# Side-chain swaps in a minibinder against a nucleotidyltransferase domain

A tryptophan stands out on one helix of the target, with leucines and charged residues around it. The target is a polymerase beta nucleotidyltransferase domain-containing protein from Pasteurellaceae, and its partner is an 89-residue minibinder that meets it through a loop and its second helix. All structures and binding changes here are computed, not measured.

Target sequence: MDNFGLSIRATETIQNILKKYPEVEQAIIYGSRAKGNYREGSDIDLTLKGNHLTRSILSKIWLDLDDSNSPYLFDLSIYHELSNQDLVEHINRVGKLFYQRIT

Starting binder: MSKEELKKAYREIAEEMKERFGKEPPKPWIDGGPIDSDPEEEYELRKKALLRVAERYGGDDEDIKEFEKAFDERREEFLKLLKEELEAR

Folding the sequences together gives this model.
Amino acid sequence: MDNFGLSIRATETIQNILKKYPEVEQAIIYGSRAKGNYREGSDIDLTLKGNHLTRSILSKIWLDLDDSNSPYLFDLSIYHELSNQDLVEHINRVGKLFYQRIT
Amino acid sequence: MSKEELKKAYREIAEEMKERFGKEPPKPWIDGGPIDSDPEEEYELRKKALLRVAERYGGDDEDIKEFEKAFDERREEFLKLLKEELEAR
Repeated sequence: MDNFGLSIRATETIQNILKKYPEVEQAIIYGSRAKGNYREGSDIDLTLKGNHLTRSILSKIWLDLDDSNSPYLFDLSIYHELSNQDLVEHINRVGKLFYQRIT
Repeated sequence: MSKEELKKAYREIAEEMKERFGKEPPKPWIDGGPIDSDPEEEYELRKKALLRVAERYGGDDEDIKEFEKAFDERREEFLKLLKEELEAR
């Protein structure tokens, strides 16, 4: 699995934040970083899977990521709540597993 | 109805951010997304996150105050719409 243009330290930081939230079962990276055509300053597009995910949990995760002094802006979503079918199709076509909760 | 009104209200703020900074906020905060059982907590978290995004886009203190005022003026509208969306689940 490639690093999507992220350092090992950046990857671990993101994954450790996601681990704090048991509601997150998986995170799928998509967009330019998953396709490999990202630019240095590209956003990180993550969609989260989990039956107990809520908007409040998503906001808390985003704020934790921002507090980690990441140079990246994150675009977070809950996969099963997306209403844009073109986006869902894009994620299904190019998305790659970024994080999976171990239990 | 109320779901579309909530989306429109957040889009107005998102369009102002796009016009001023060249970028929109993350889509789930604009388009509503799933809401838990606490509309007041959701409103405050979303407001805080969007003000933080404005800072990341390079907003100065006046920009942040202007966006904060926009949220504050519409707080009861947002809470009403969030409660209606939660009840529709």

Each candidate is compared with the parent, the best design so far.

1. Say we engineer D36V into the binder: gain, loss, or no real change in binding? Prediction: a large loss. In the parent, loop residue Asp36 rests against the target's Thr54. Valine replaces its carboxylate with a branched, nonpolar group. The candidate has no reliable modelled pose, so a need for polarity here is only an inference.

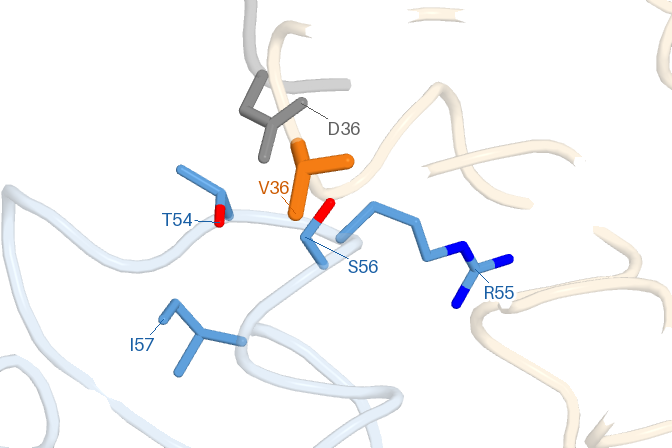
D36V overlaid on the parent's pose near target Thr54 to Ile57, with the old side chain gray, the new one orange and target residues blue. Dashes in these pictures mark polar contacts in a single prediction; the description keeps to bonds found in a majority of the models.

2. Does E41W raise, lower, or preserve binding to the target? Prediction: it lowers it sharply. Glu41, on the binder's second helix, forms a salt bridge with target Lys60. Tryptophan is bulky and has no charge to pair with lysine, which may explain the result, though its placement is uncertain.

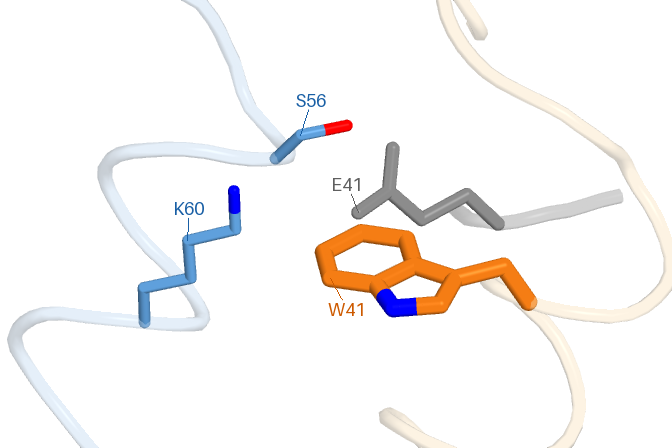
E41W beside target Ser56 and Lys60.

3. Would W29D with D36S be a step backward for this binder? Prediction: yes, binding worsens greatly. The parent's loop lays Trp29 against target Arg55 and Trp62, and Asp36 against Thr54. The swaps remove a broad aromatic surface and shorten residue 36. No dependable pose emerges, and either could be responsible.

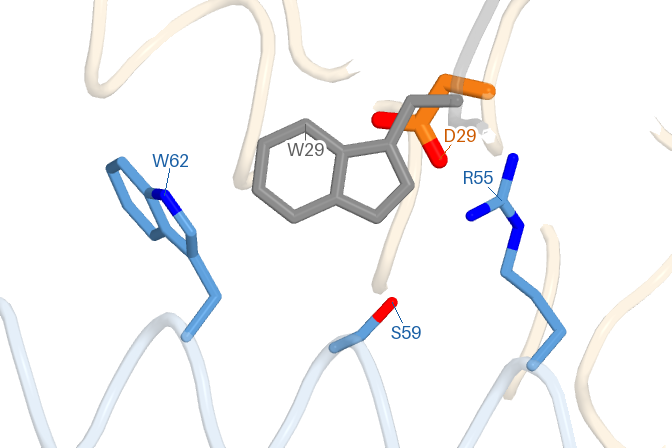
W29D overlaid on the parent's pose, with target Arg55, Ser59 and Trp62.

4. Does the binder bind the target better with D36L? Prediction: no, far worse. Leucine branches at the same carbon as aspartate, yet the complex cannot be modelled with confidence. Together with valine, this suggests that hydrocarbon is a poor substitute for the carboxylate beside target Thr54.

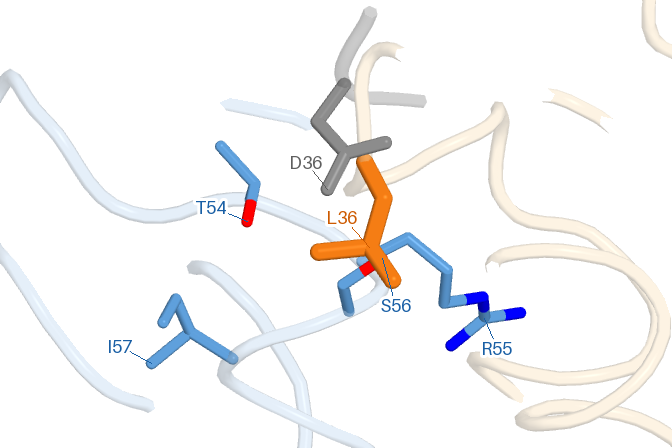
D36L overlaid on the parent's pose, near target Thr54 to Ile57.

5. Does I35K with E42K strengthen or weaken the complex? Prediction: it weakens it severely. Binder Ile35 only grazes target Arg55, but Glu42 forms a salt bridge with that arginine and hydrogen bonds with target Ser56. Lysine at 42 plausibly turns attraction into repulsion, although the new pose is unsettled and the swaps cannot be separated.

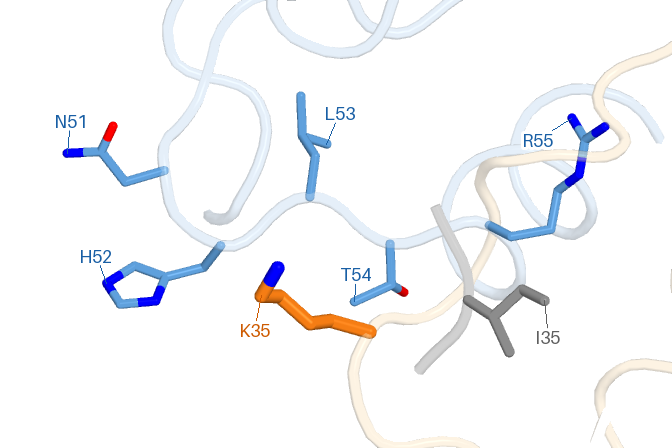
I35K overlaid on the parent's pose, near target Asn51 to Arg55.

6. Say we introduce P26G and W29N: gain, loss, or no real change? Prediction: a large loss. The parent's Pro26 touches target Asp75, while Trp29 meets target Arg55 and Trp62. Glycine may loosen the loop, and asparagine offers much less surface. Without a trustworthy pose, neither effect can be singled out.

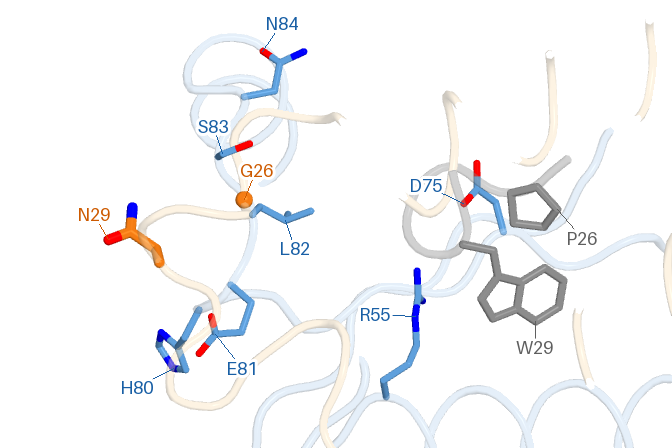
W29N and P26G overlaid on the parent's pose, with target residues including Arg55, Asp75 and Glu81.

7. Does E41D raise, lower, or preserve binding? Prediction: it lowers it. Aspartate keeps the charge that binder Glu41 presents to target Lys60 but is one carbon shorter. The setback is smaller than with tryptophan, suggesting that both charge and reach count, though the new geometry is unresolved.

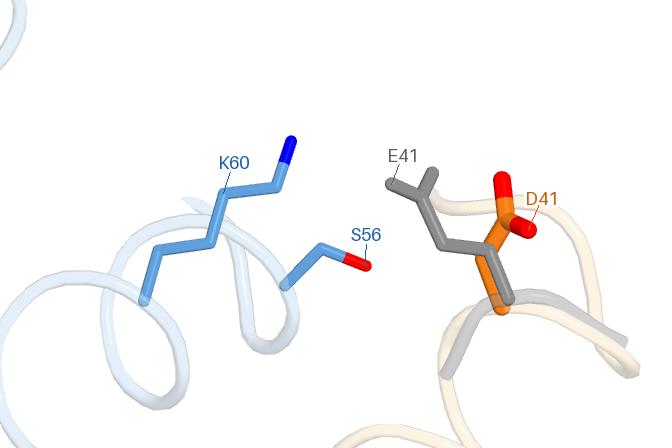
E41D overlaid on the parent's pose, beside target Ser56 and Lys60.

8. Would D36T with R56Y be a step backward? Prediction: yes, a long one. Binder Arg56 pairs with target Asp66, leans on Leu73 and hydrogen bonds to the backbone of Ser70 and Tyr72. Tyrosine cannot reproduce that charged network, but threonine also alters the sensitive position beside target Thr54. No convincing pose is available to divide the blame.

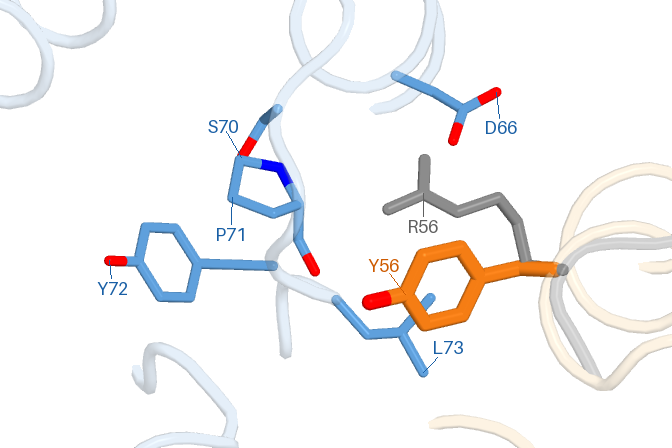
R56Y overlaid on the parent's pose, with target Asp66 and Ser70 to Leu73.

9. Does the binder bind better with K48F? Prediction: no, far worse. Binder Lys48 lies against target Leu63. A rigid ring may fit less readily than a flexible chain, even beside a nonpolar neighbour. The candidate cannot be placed reliably, so contacts leave the cause open.

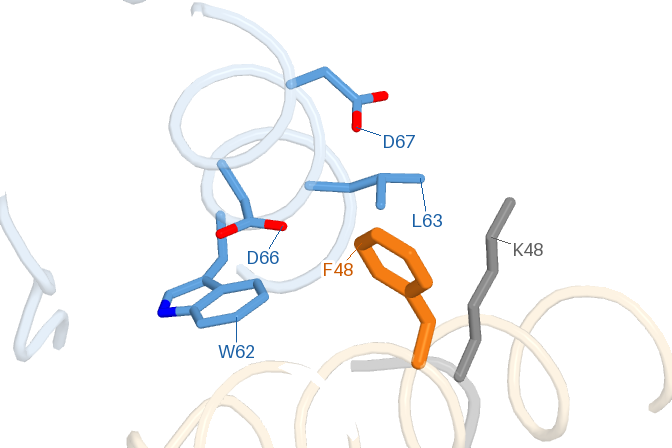
K48F with target Trp62, Leu63, Asp66 and Asp67.

10. Does A49I strengthen or weaken the complex? Prediction: it strengthens it greatly. Ala49, on the binder's second helix, touches target Trp62 and Leu63. Isoleucine keeps both and reaches Ser59, probably filling space that a methyl group leaves empty. Binder Trp29 also gains contact with target Leu58, and binder Asp31 forms a salt bridge with target Arg55, against which binder Glu42 no longer packs. This candidate becomes the parent.

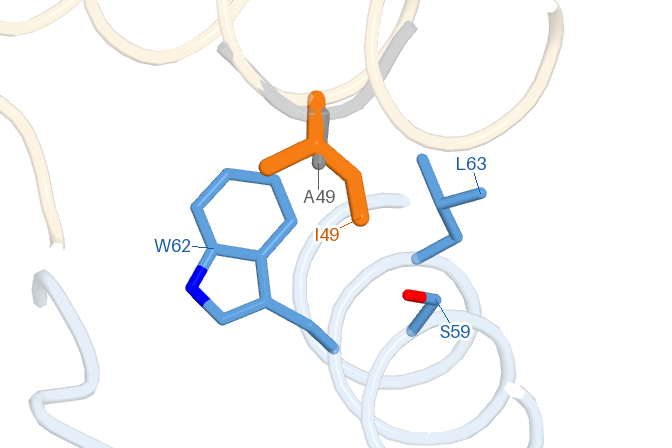
A49I with target Ser59, Trp62 and Leu63.

11. Say we build in W29A and R52K: gain, loss, or no real change? Prediction: a loss. In this parent, Trp29 covers target Leu58, Ser59 and Trp62 and hydrogen bonds to Ser59. Alanine merely brushes target Arg55, and binder Asp31 loses its salt bridge. Lysine at 52 retains arginine's contacts with target Trp62 and Leu63 and its bridges to Asp66 and Asp67. The missing ring is thus the likelier cause, though it is not tested alone.

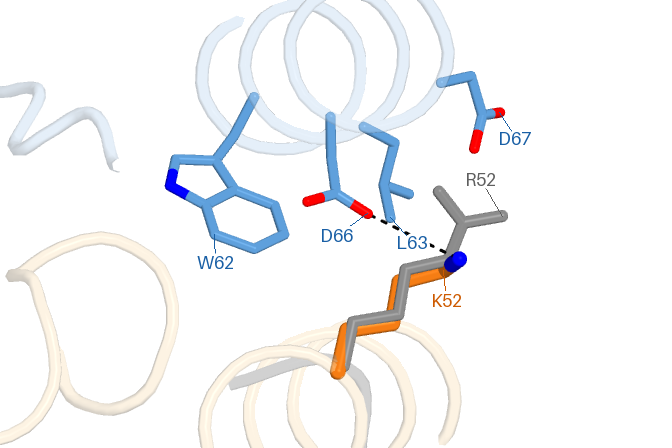
R52K with target Trp62, Leu63, Asp66 and Asp67.

12. Does I49L raise, lower, or preserve binding? Prediction: it lowers it. Leucine keeps target Trp62 but loses Ser59 and Leu63, and binder Trp29 gives up its hold on target Leu58 and Ser59. The two side chains are the same size, so the position of the branch appears to matter.

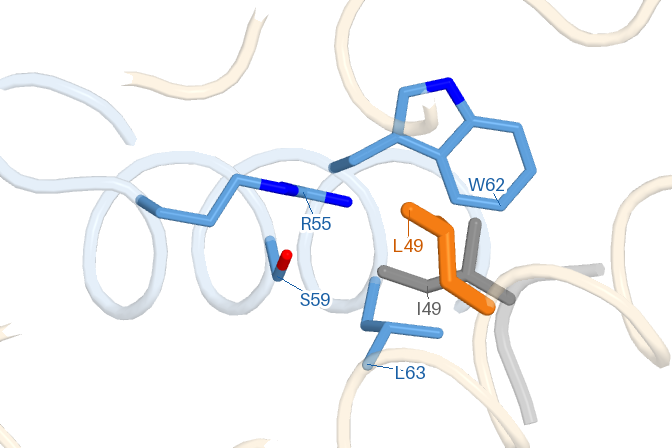
I49L with target Arg55, Ser59, Trp62 and Leu63.

13. Would I49A with D63S be a step backward? Prediction: yes, binding worsens greatly. Alanine still touches target Trp62 and Leu63 but falls short of Ser59, and the binder's loop loses contacts with target Leu58. Binder residue 63, on the third helix, makes no lasting target contact in either form. Given candidate 10, the return to alanine probably explains the drop.

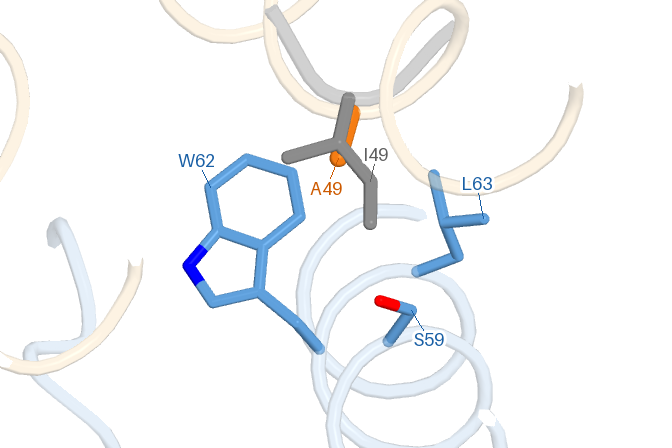
I49A with target Ser59, Trp62 and Leu63.

14. Does the binder bind better with R56K? Prediction: no, worse. Lysine preserves the links to target Asp66, Ser70 and Leu73 but drops the hydrogen bond to the Tyr72 backbone. Arginine's broader head, with more hydrogen-bond donors, may suit this spot better. Binder Trp29 also loses target Leu58 and Ser59, so the cause may not be purely local.

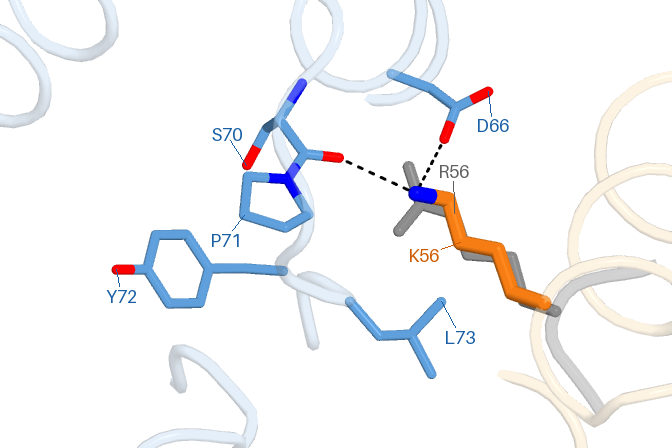
R56K with target Asp66 and Ser70 to Leu73.

15. Does S37N with V53M strengthen or weaken the complex? Prediction: it strengthens it. Binder loop residue 37 trades a hydrogen bond with target Ser56 for simple packing. On the second helix, Met53 meets target Trp62 as valine does, and its longer, flexible chain may fit the ring more closely. Binder Pro28 and Pro34 also gain packing against target Arg55. Neither swap can take sole credit, and both pass into the new parent.

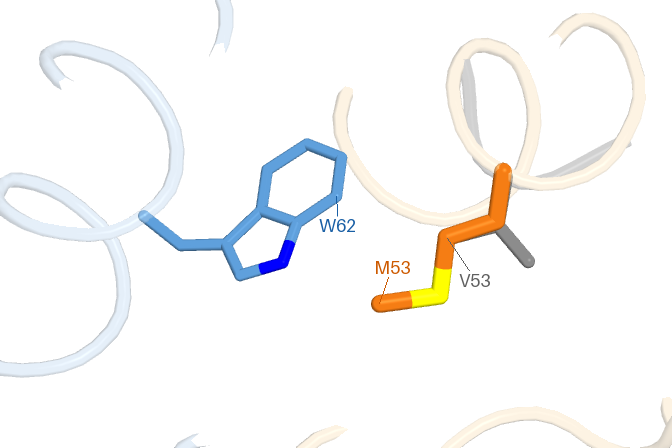
V53M beside target Trp62.

16. Say we engineer D36T into this parent: gain, loss, or no real change? Prediction: a large loss. Binder Asp36 touches target Thr54 and hydrogen bonds to the Arg55 backbone. Threonine holds no stable contact, and binder Pro28 loses target Arg55 and Leu58. The carboxylate may cap the start of the target's helix, which would also fit the valine and leucine results.

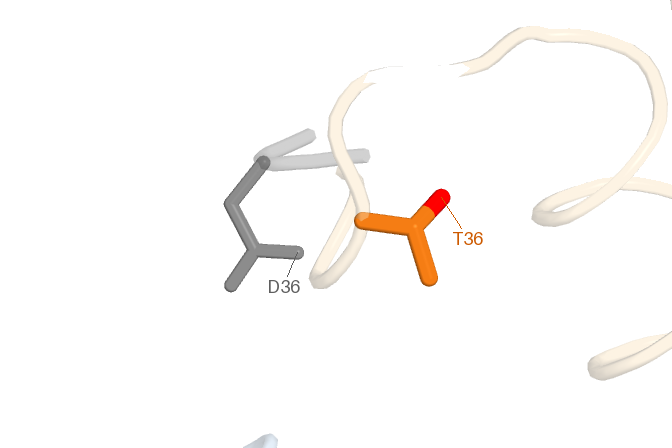
D36T, with the parent binder overlaid on the new pose and no target residue near enough to draw.

17. Does I49W raise, lower, or preserve binding? Prediction: it lowers it sharply. Tryptophan keeps target Ser59 and Trp62, loses Leu63, and extends to Arg55 and Leu58. Meanwhile, binder Trp29 loses target Leu58 and Ser59, suggesting that the new ring crowds it out. Touching more residues need not mean a better fit.

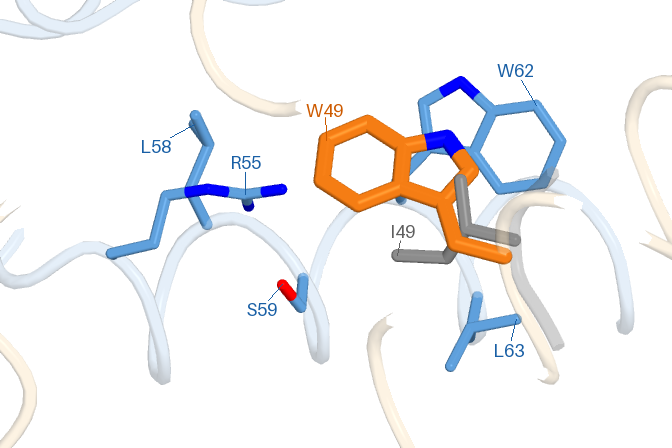
I49W with target Arg55, Leu58, Ser59, Trp62 and Leu63.

The best design overall is candidate 15, which carries S37N, A49I and V53M. It is predicted to bind far better than the start, and its interface is modelled with confidence.

Final binder: MSKEELKKAYREIAEEMKERFGKEPPKPWIDGGPIDNDPEEEYELRKKILLRMAERYGGDDEDIKEFEKAFDERREEFLKLLKEELEAR

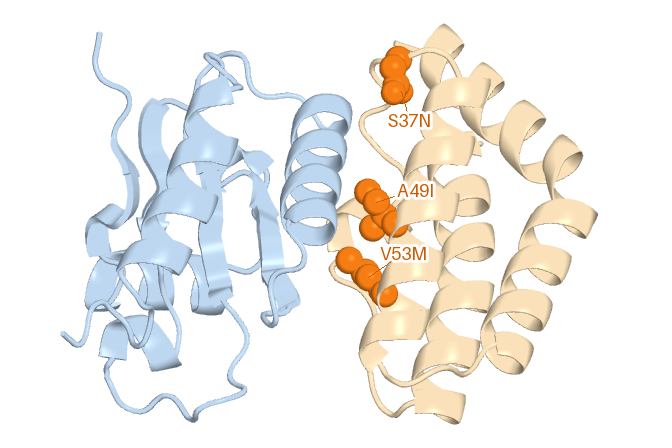
The final complex, with the target pale blue, the binder pale orange and side chains that differ from the start as orange spheres.

What does this target want from a binder? The predictions favor fitted nonpolar packing around its Trp62. Binder position 49 does best with isoleucine, while alanine seems too small, leucine differently shaped and tryptophan too large. Binder Trp29 and Met53 flank the same target ring, although methionine is supported only in combination with Asn37.

Around that core, the predictions favor specific polar groups: binder Asp36 beside target Thr54 and Arg55, binder Arg56 between target Asp66 and the following loop, and a positive side chain at 52 facing target Asp66 and Asp67. They also favor keeping binder Lys48 and Glu41, though the latter's salt bridge is absent from the final model. They argue against aromatic rings at 41 and 48 and uncharged replacements at 36 and, on evidence from paired swaps only, against shrinking residue 29 or reversing the charge at 42.